The target is a STAS/SEC14 domain-containing protein from Polyangium.

Target sequence: MVLVNHPRANEAQTELFVKNLAQVLRSRGGKFALLCDYRGTKELTPKQRKTLADHLAQNIELYRRCAGCAFVADAAFPKGALTAIFWMATPPYPYRVFPDVESAERWALGSLG

Starting minibinder sequence: MSASEEEMLRLVRRLVELIRRANRERDPEERRRLRREAYRLAREISEKFGYNIIYHRGRPPPEVVIGRLRVAQ

Predicted complex (target, then binder):
Amino acid sequence: MVLVNHPRANEAQTELFVKNLAQVLRSRGGKFALLCDYRGTKELTPKQRKTLADHLAQNIELYRRCAGCAFVADAAFPKGALTAIFWMATPPYPYRVFPDVESAERWALGSLG
Amino acid sequence: MSASEEEMLRLVRRLVELIRRANRERDPEERRRLRREAYRLAREISEKFGYNIIYHRGRPPPEVVIGRLRVAQ
């Protein structure tokens, strides 16, 4: 499953995104892997971080079907953002950050077996 | 529907078609090319219209979710 982050998403767009994501995860069965593209993202506000963490916590059982989540991030990405999110809600899946899409995709697909 | 929303829907329908073509393609090299093209288009749509995009790879039916739109074939 591919998630493309708009680098300048505001709080309302982030809330709409997690609502949509929860519905997509509920509508499809079976194992999945995530490719999350954060290239160009320079900021995630505290409220956006909490919105993402709350979504993960509220949907933890859906995320048990996730074999792995690969993040693509460039040098601008706020490194502490993922740490803060995952401190608020522990992911039930392995995750890793990559500088390029090809490496991230290879790892995510490898997670599926 | 505004002209901007019409353009977004047109591009999203093309993205759904690229995903569908990739899923049907038996040649691994061409399938990979189509998936890279789909990914490139998804980033373009996200940047142009300011929305996060969710889409599936590999499992029919193809579906793209952006903003309030859910587009499938």

All structures and binding outcomes described here are computed rather than measured.

## Variant 1: position 68

The binder mutation Arg68→Phe is predicted to bind worse than the starting design, which remains the template for further mutations. The loop arginine has no steady partner, whereas phenylalanine rests against target Leu16. Binder Arg70 also loses its hydrogen bond to target Gln23, though these contacts do not clearly explain the drop.

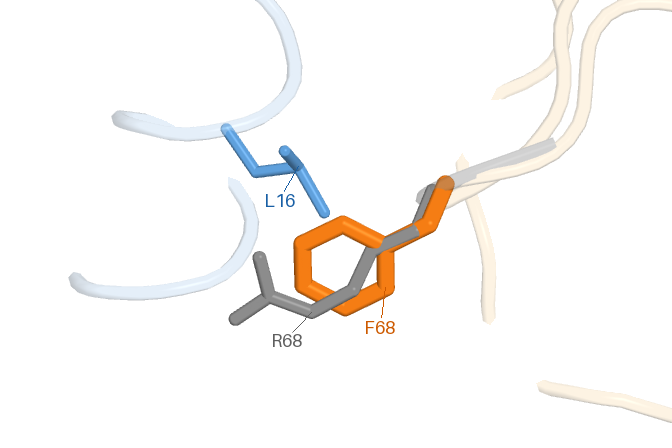
Arg68→Phe beside target Leu16, with the old side chain in gray, the new one in orange and the target in blue. In every panel, a dashed line is a polar contact in that particular model; only those that persist from model to model count as bonds in the text.

## Variant 2: positions 8, 60 and 65

Met8→Lys + Pro60→Arg + Val65→Pro comes out far behind in the prediction, with no reliable placement of the binder. In the template, Met8 in the first helix makes no steady target contact, loop residue Pro60 grazes target Arg28, and Val65 in the second strand packs against target Asn20 and Val24. Proline lacks a backbone NH and suits strands poorly, making position 65 a plausible but unproven cause.

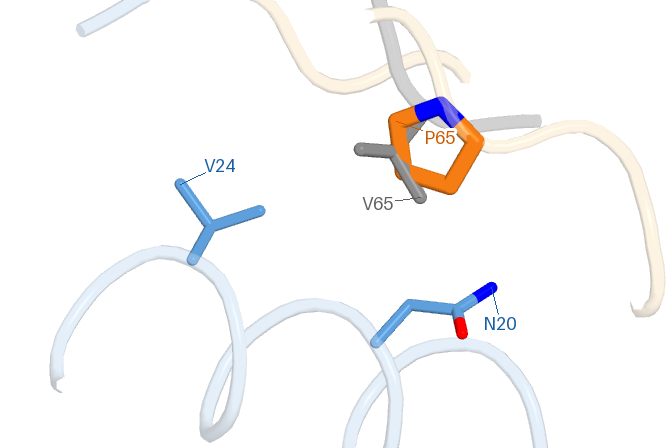
Val65→Pro with target Asn20 and Val24.

## Variant 3: position 43

Arg43→Gln is predicted to destabilize the complex. From the second helix, the arginine forms a salt bridge with target Asp37 and lies against target Arg39 despite their like charges. Glutamine hydrogen-bonds to target Arg39 but gives up the salt bridge, and binder Arg70 loses its bond to target Gln23. Pairing with the aspartate seems to matter more than relieving the repulsion.

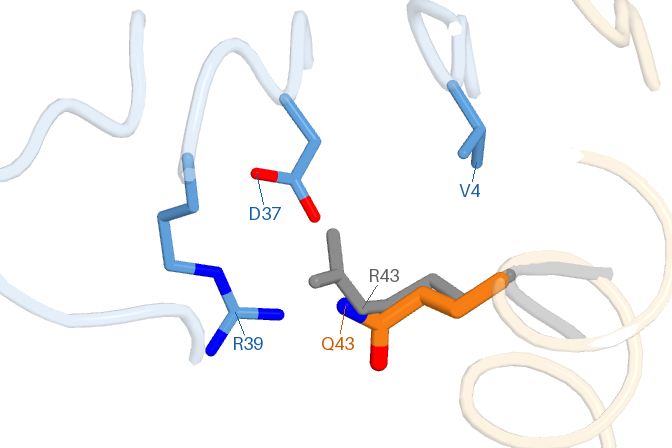
Arg43→Gln with target Val4, Asp37 and Arg39.

## Variant 4: positions 47, 65 and 67

Predicted affinity is far lower for Glu47→Met + Val65→Glu + Gly67→His, and the binding mode is uncertain. The template's Glu47 pairs with target Arg8, its Val65 covers target Asn20 and Val24, and its Gly67 backbone hydrogen-bonds to that same asparagine. Removing a salt bridge, placing charge against a nonpolar surface and crowding a loop could each contribute.

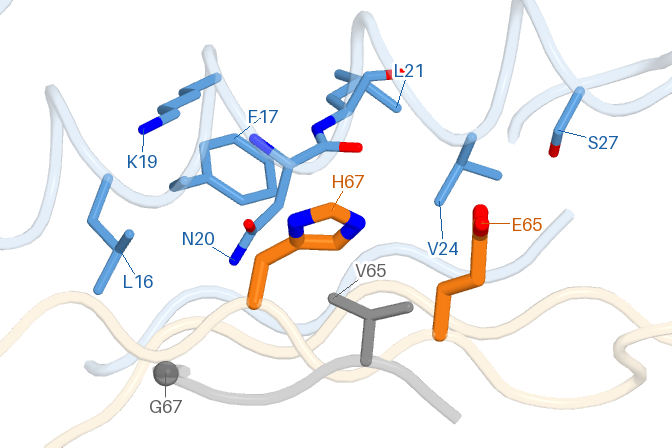
Gly67→His + Val65→Glu laid onto the template's pose, with target residues including Leu16, Phe17, Asn20 and Val24.

## Variant 5: positions 50, 56 and 60

Gly50→Gln + His56→Met + Pro60→Arg comes out ahead in the prediction and becomes the template. All three positions lie in loops. Gln50 keeps the backbone hydrogen bond to target Gln13 and adds packing against target His6. Met56 touches target Met1, Val24 and Arg28 as histidine does, but without the hydrogen bond to Arg28, and binder Arg60 brings a like charge near that arginine.

Elsewhere, binder Ser46, Asn52 and Arg70 lose hydrogen bonds to target His6, Asn5 and Gln23, respectively. Better packing may outweigh these costs, but no single mutation can be credited.

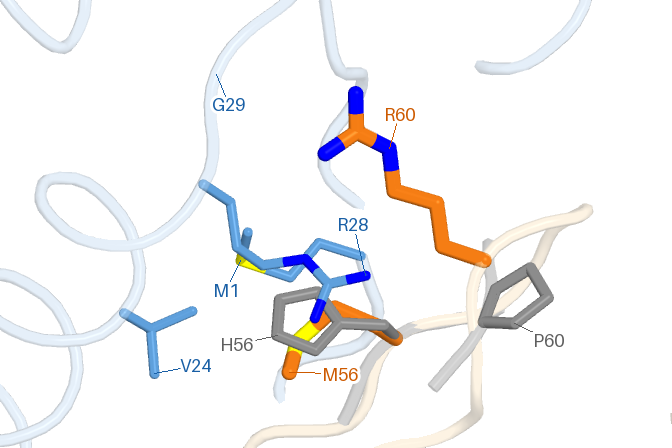
His56→Met + Pro60→Arg with target Met1, Val24, Arg28 and Gly29.

## Variant 6: position 53

Ile53→Phe is predicted to be strongly deleterious, leaving no dependable model of the complex. Ile53 belongs to the binder's first strand and pairs with target Val4, backbone to backbone. Phenylalanine could in principle make the same bond, so the likely problem is that a bulky ring in place of a β-branched side chain disturbs the strand's position.

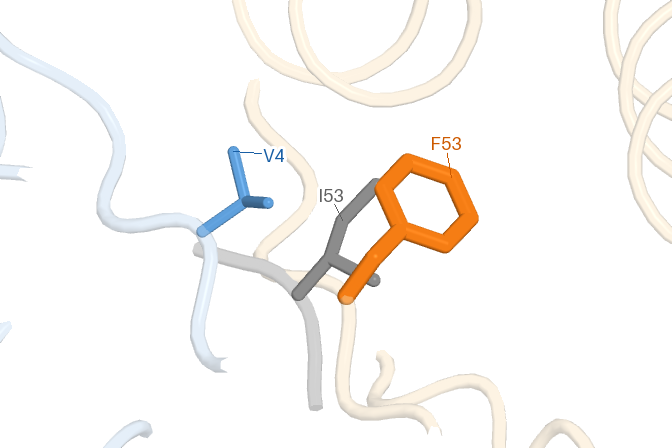
Ile53→Phe beside target Val4.

## Variant 7: position 47

Glu47→Asp is predicted to be neutral, and the template keeps glutamate. The shorter side chain loses the salt bridge from the second helix to target Arg8, only brushing that residue and target His6. This charge pair apparently contributes little, as is common for salt bridges open to water.

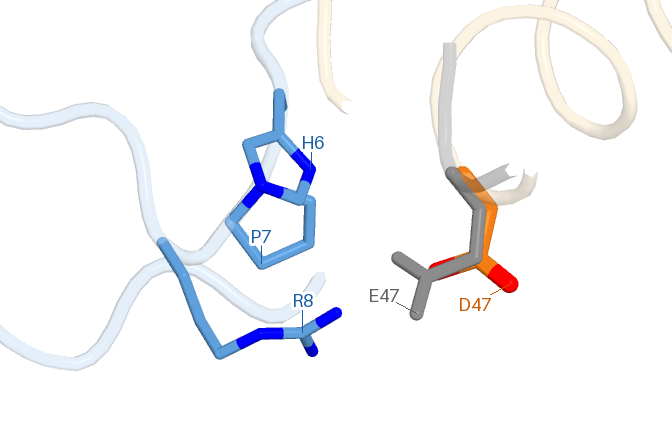
Glu47→Asp with target His6, Pro7 and Arg8.

## Variant 8: positions 43, 51 and 67

With Arg43→Leu + Tyr51→Met + Gly67→Ser, the design is predicted to bind far worse. Leu43 forfeits the salt bridge to target Asp37 and scarcely reaches the target, while loop position 51 makes only glancing contact with either side chain. Ser67 hydrogen-bonds to target Asn20 and leans on target Leu16. Binder Leu69 gains packing against target Gln13, and binder Asn52 loses it against target Asn5. The missing salt bridge echoes variant 3, although the other mutations may share the blame.

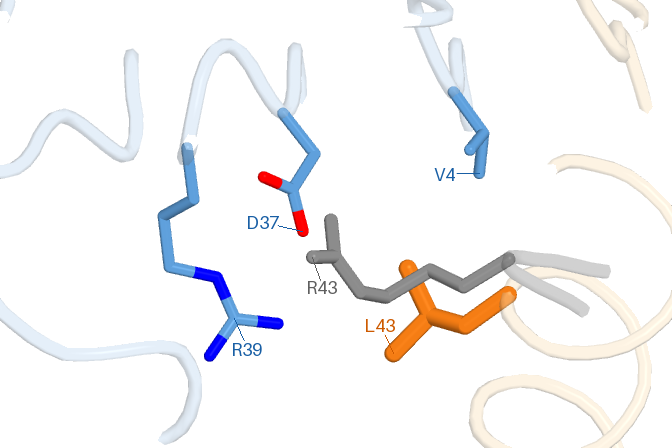
Arg43→Leu with target Val4, Asp37 and Arg39.

## Variant 9: positions 60 and 67

Arg60→Ser + Gly67→His is predicted to destabilize the complex severely, and the binder cannot be placed with confidence. Serine removes a like charge near target Arg28, which seems unlikely to do such harm. Suspicion falls on replacing Gly67, whose backbone bonds to target Asn20. Every variant that alters this glycine fares very poorly, but none alters it alone.

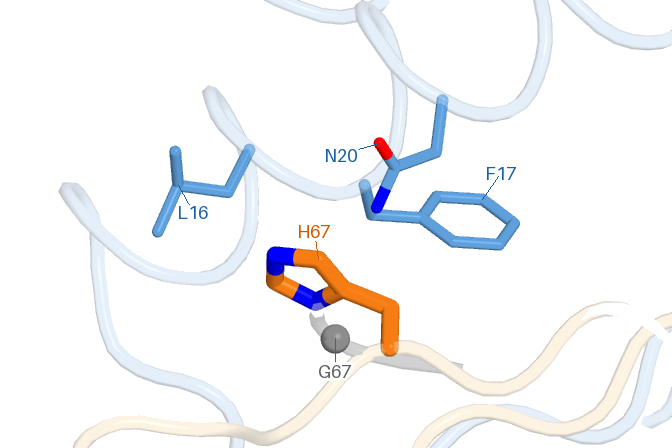
Gly67→His with target Leu16, Phe17 and Asn20.

## Variant 10: position 39

Tyr39→Val is predicted to be beneficial and joins the template. The tyrosine, in the second helix, contacts target Val2, Asp37 and Val101 and hydrogen-bonds to the aspartate. Valine keeps only the Val101 contact, but binder Arg43 now packs against target Asp37 and bonds to the backbone of target Arg39. The smaller residue may let its neighbor one helical turn away settle closer, compensating for the lost contacts.

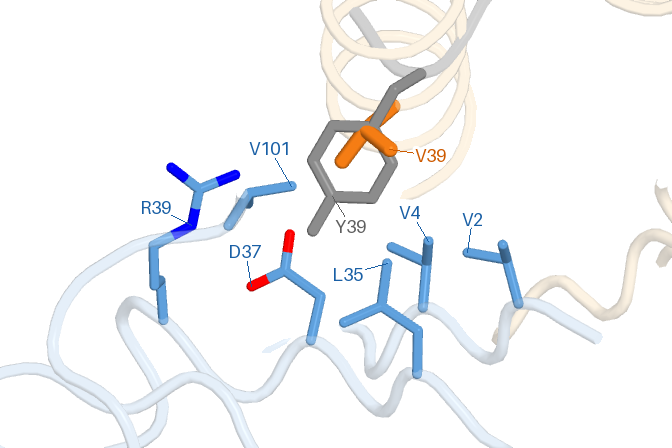
Tyr39→Val among target residues including Val2, Asp37, Arg39 and Val101.

## Variant 11: positions 50 and 57

Predicted affinity is higher with Gln50→Gly + Arg57→Tyr, and both mutations are carried forward. The restored glycine gives up packing against target His6 but keeps its backbone bond to target Gln13, and binder Ser46 regains its backbone bond to target His6. In the loop after the first strand, Tyr57 retains contact with target Val2 while losing the arginine's salt bridge to target Glu105.

Binder Arg60 also moves away from target Arg28, and binder Asn52 stops packing against target Asn5. The recovered hydrogen bond and reduced repulsion may help, but the two mutations' effects cannot be separated.

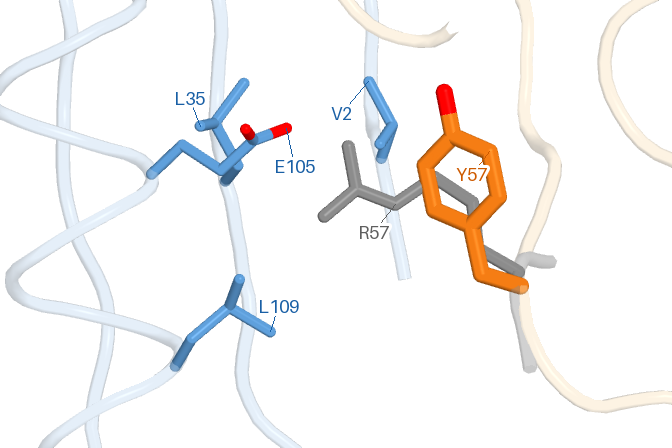
Arg57→Tyr with target Val2, Leu35, Glu105 and Leu109.

## Variant 12: positions 43 and 70

Arg43→Gln + Arg70→Tyr comes out behind the template in the prediction. Gln43 again offers only a hydrogen bond to target Arg39, in place of the arginine's packing and its salt bridge to target Asp37. In the third strand, Arg70 skims target Gln23 and Val24, while tyrosine finds no steady partner. Given variant 3, position 43 is the likelier cause.

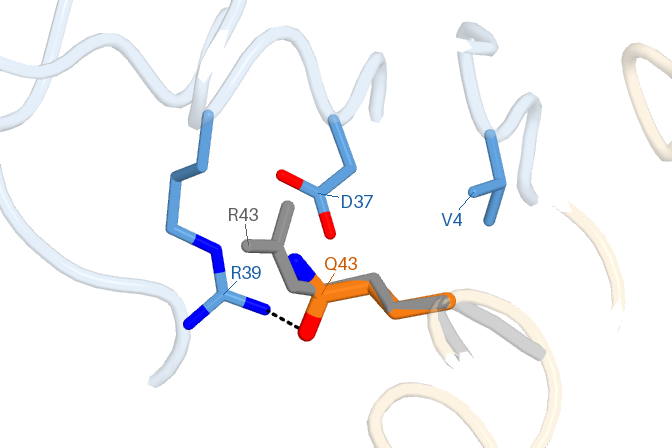
Arg43→Gln beside target Val4, Asp37 and Arg39.

## Variant 13: position 39

The reversion Val39→Tyr leaves predicted affinity about the same, so valine stays. Tyrosine keeps the contact with target Val101 and recovers its packing and hydrogen bond with target Asp37, while binder Arg43 stops packing against that aspartate. The two arrangements seem to trade evenly here, suggesting that valine's advantage in variant 10 depends on the surrounding sequence.

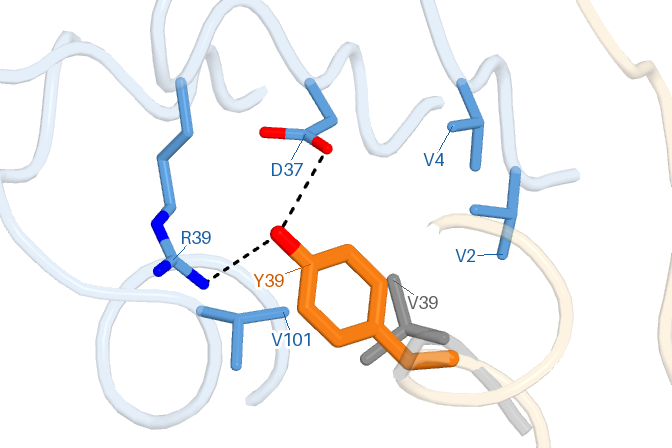
Val39→Tyr with target Val2, Val4, Asp37, Arg39 and Val101.

## Variant 14: position 56

Met56→Asp is predicted to stabilize the complex and enters the template. Aspartate preserves methionine's contacts with target Met1 and Arg28 and adds a salt bridge to the arginine. Nearby, binder Arg59 gains a hydrogen bond to target Ser27. Giving the target's positive charge an acidic partner probably accounts for the gain.

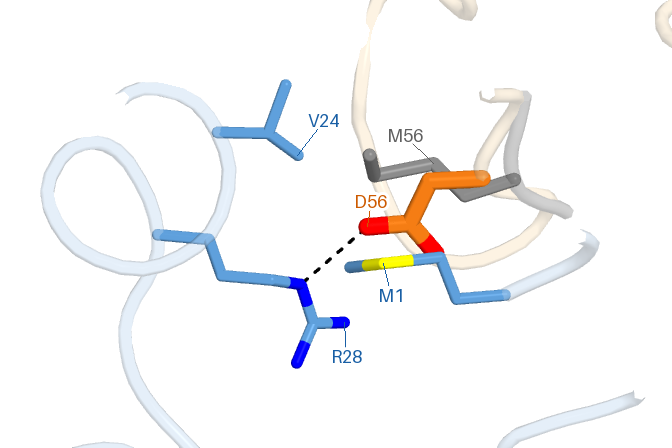
Met56→Asp with target Met1, Val24 and Arg28.

## Variant 15: position 42

The prediction puts Ala42→Met far behind the template. Alanine, in the second helix, only just reaches target Val4, whereas methionine packs against it. The added contact does not itself explain the loss, but the longer side chain may crowd the space between the helix and the target's strand.

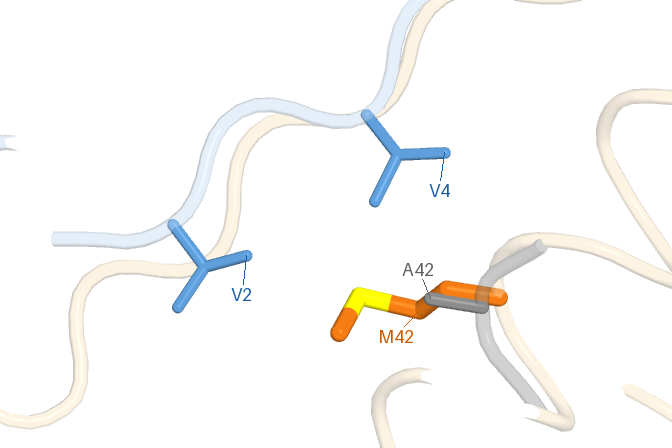
Ala42→Met with target Val2 and Val4.

## Variant 16: position 36

Arg36→Ser is predicted to be neutral and is not adopted. The arginine reaches from the second helix to form a salt bridge with target Glu102, while serine makes no lasting target contact. Like the charge pair in variant 7, this one appears dispensable.

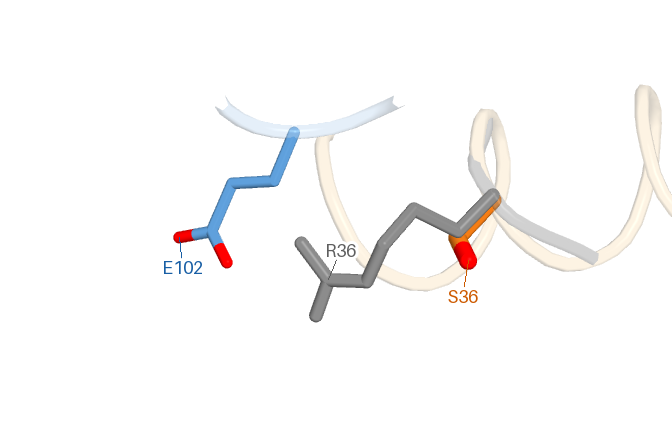
Arg36→Ser beside target Glu102.

## The resulting design

The best design is variant 14, which is predicted to bind far better than the starting design and differs from it by Tyr39→Val + His56→Asp + Arg57→Tyr + Pro60→Arg.

Final sequence: MSASEEEMLRLVRRLVELIRRANRERDPEERRRLRREAVRLAREISEKFGYNIIYDYGRRPPEVVIGRLRVAQ

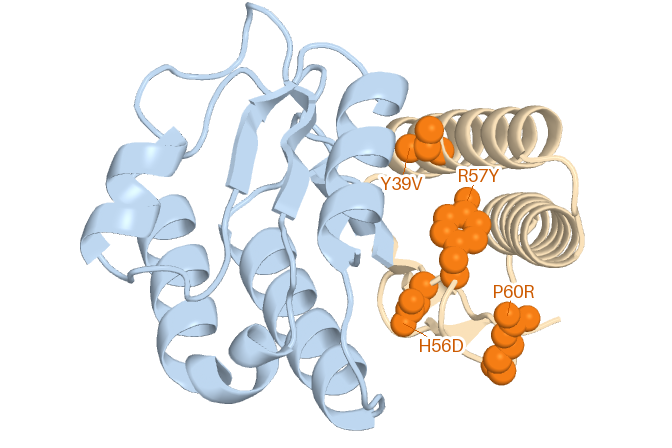
The whole final complex, with the target in pale blue, the binder in pale orange and side chains that differ from the start as orange spheres.

## What the predictions favor

The final interface is modelled with confidence and centers on strand pairing. The backbones of binder Ile53 and Tyr55 bond to target Val4 and Val2, while binder Ile54 sits in a largely hydrophobic patch of target Met1, Leu3, Phe17, Asn20, Leu21 and Val24. Binder Val65 extends this packing, and binder Ser46, Gly50, Asn52 and Gly67 add hydrogen bonds. Positions 54 and 55 are never mutated, so their importance is inferred from the structure.

Around this core, the predictions favor arginine at binder position 43 facing target Asp37, and aspartate at 56 facing target Arg28. They also favor keeping isoleucine at 53 and a small side chain at 42. Position 39 accepts valine or tyrosine, and tyrosine fits at 57 against target Val2. The salt bridges from binder positions 36 and 47 can each be lost at little predicted cost.

The changes to avoid are added bulk at 42 or 53 and loss of the arginine at 43. Binder Val65 and Gly67 are also best kept, although that evidence comes only from combined mutations.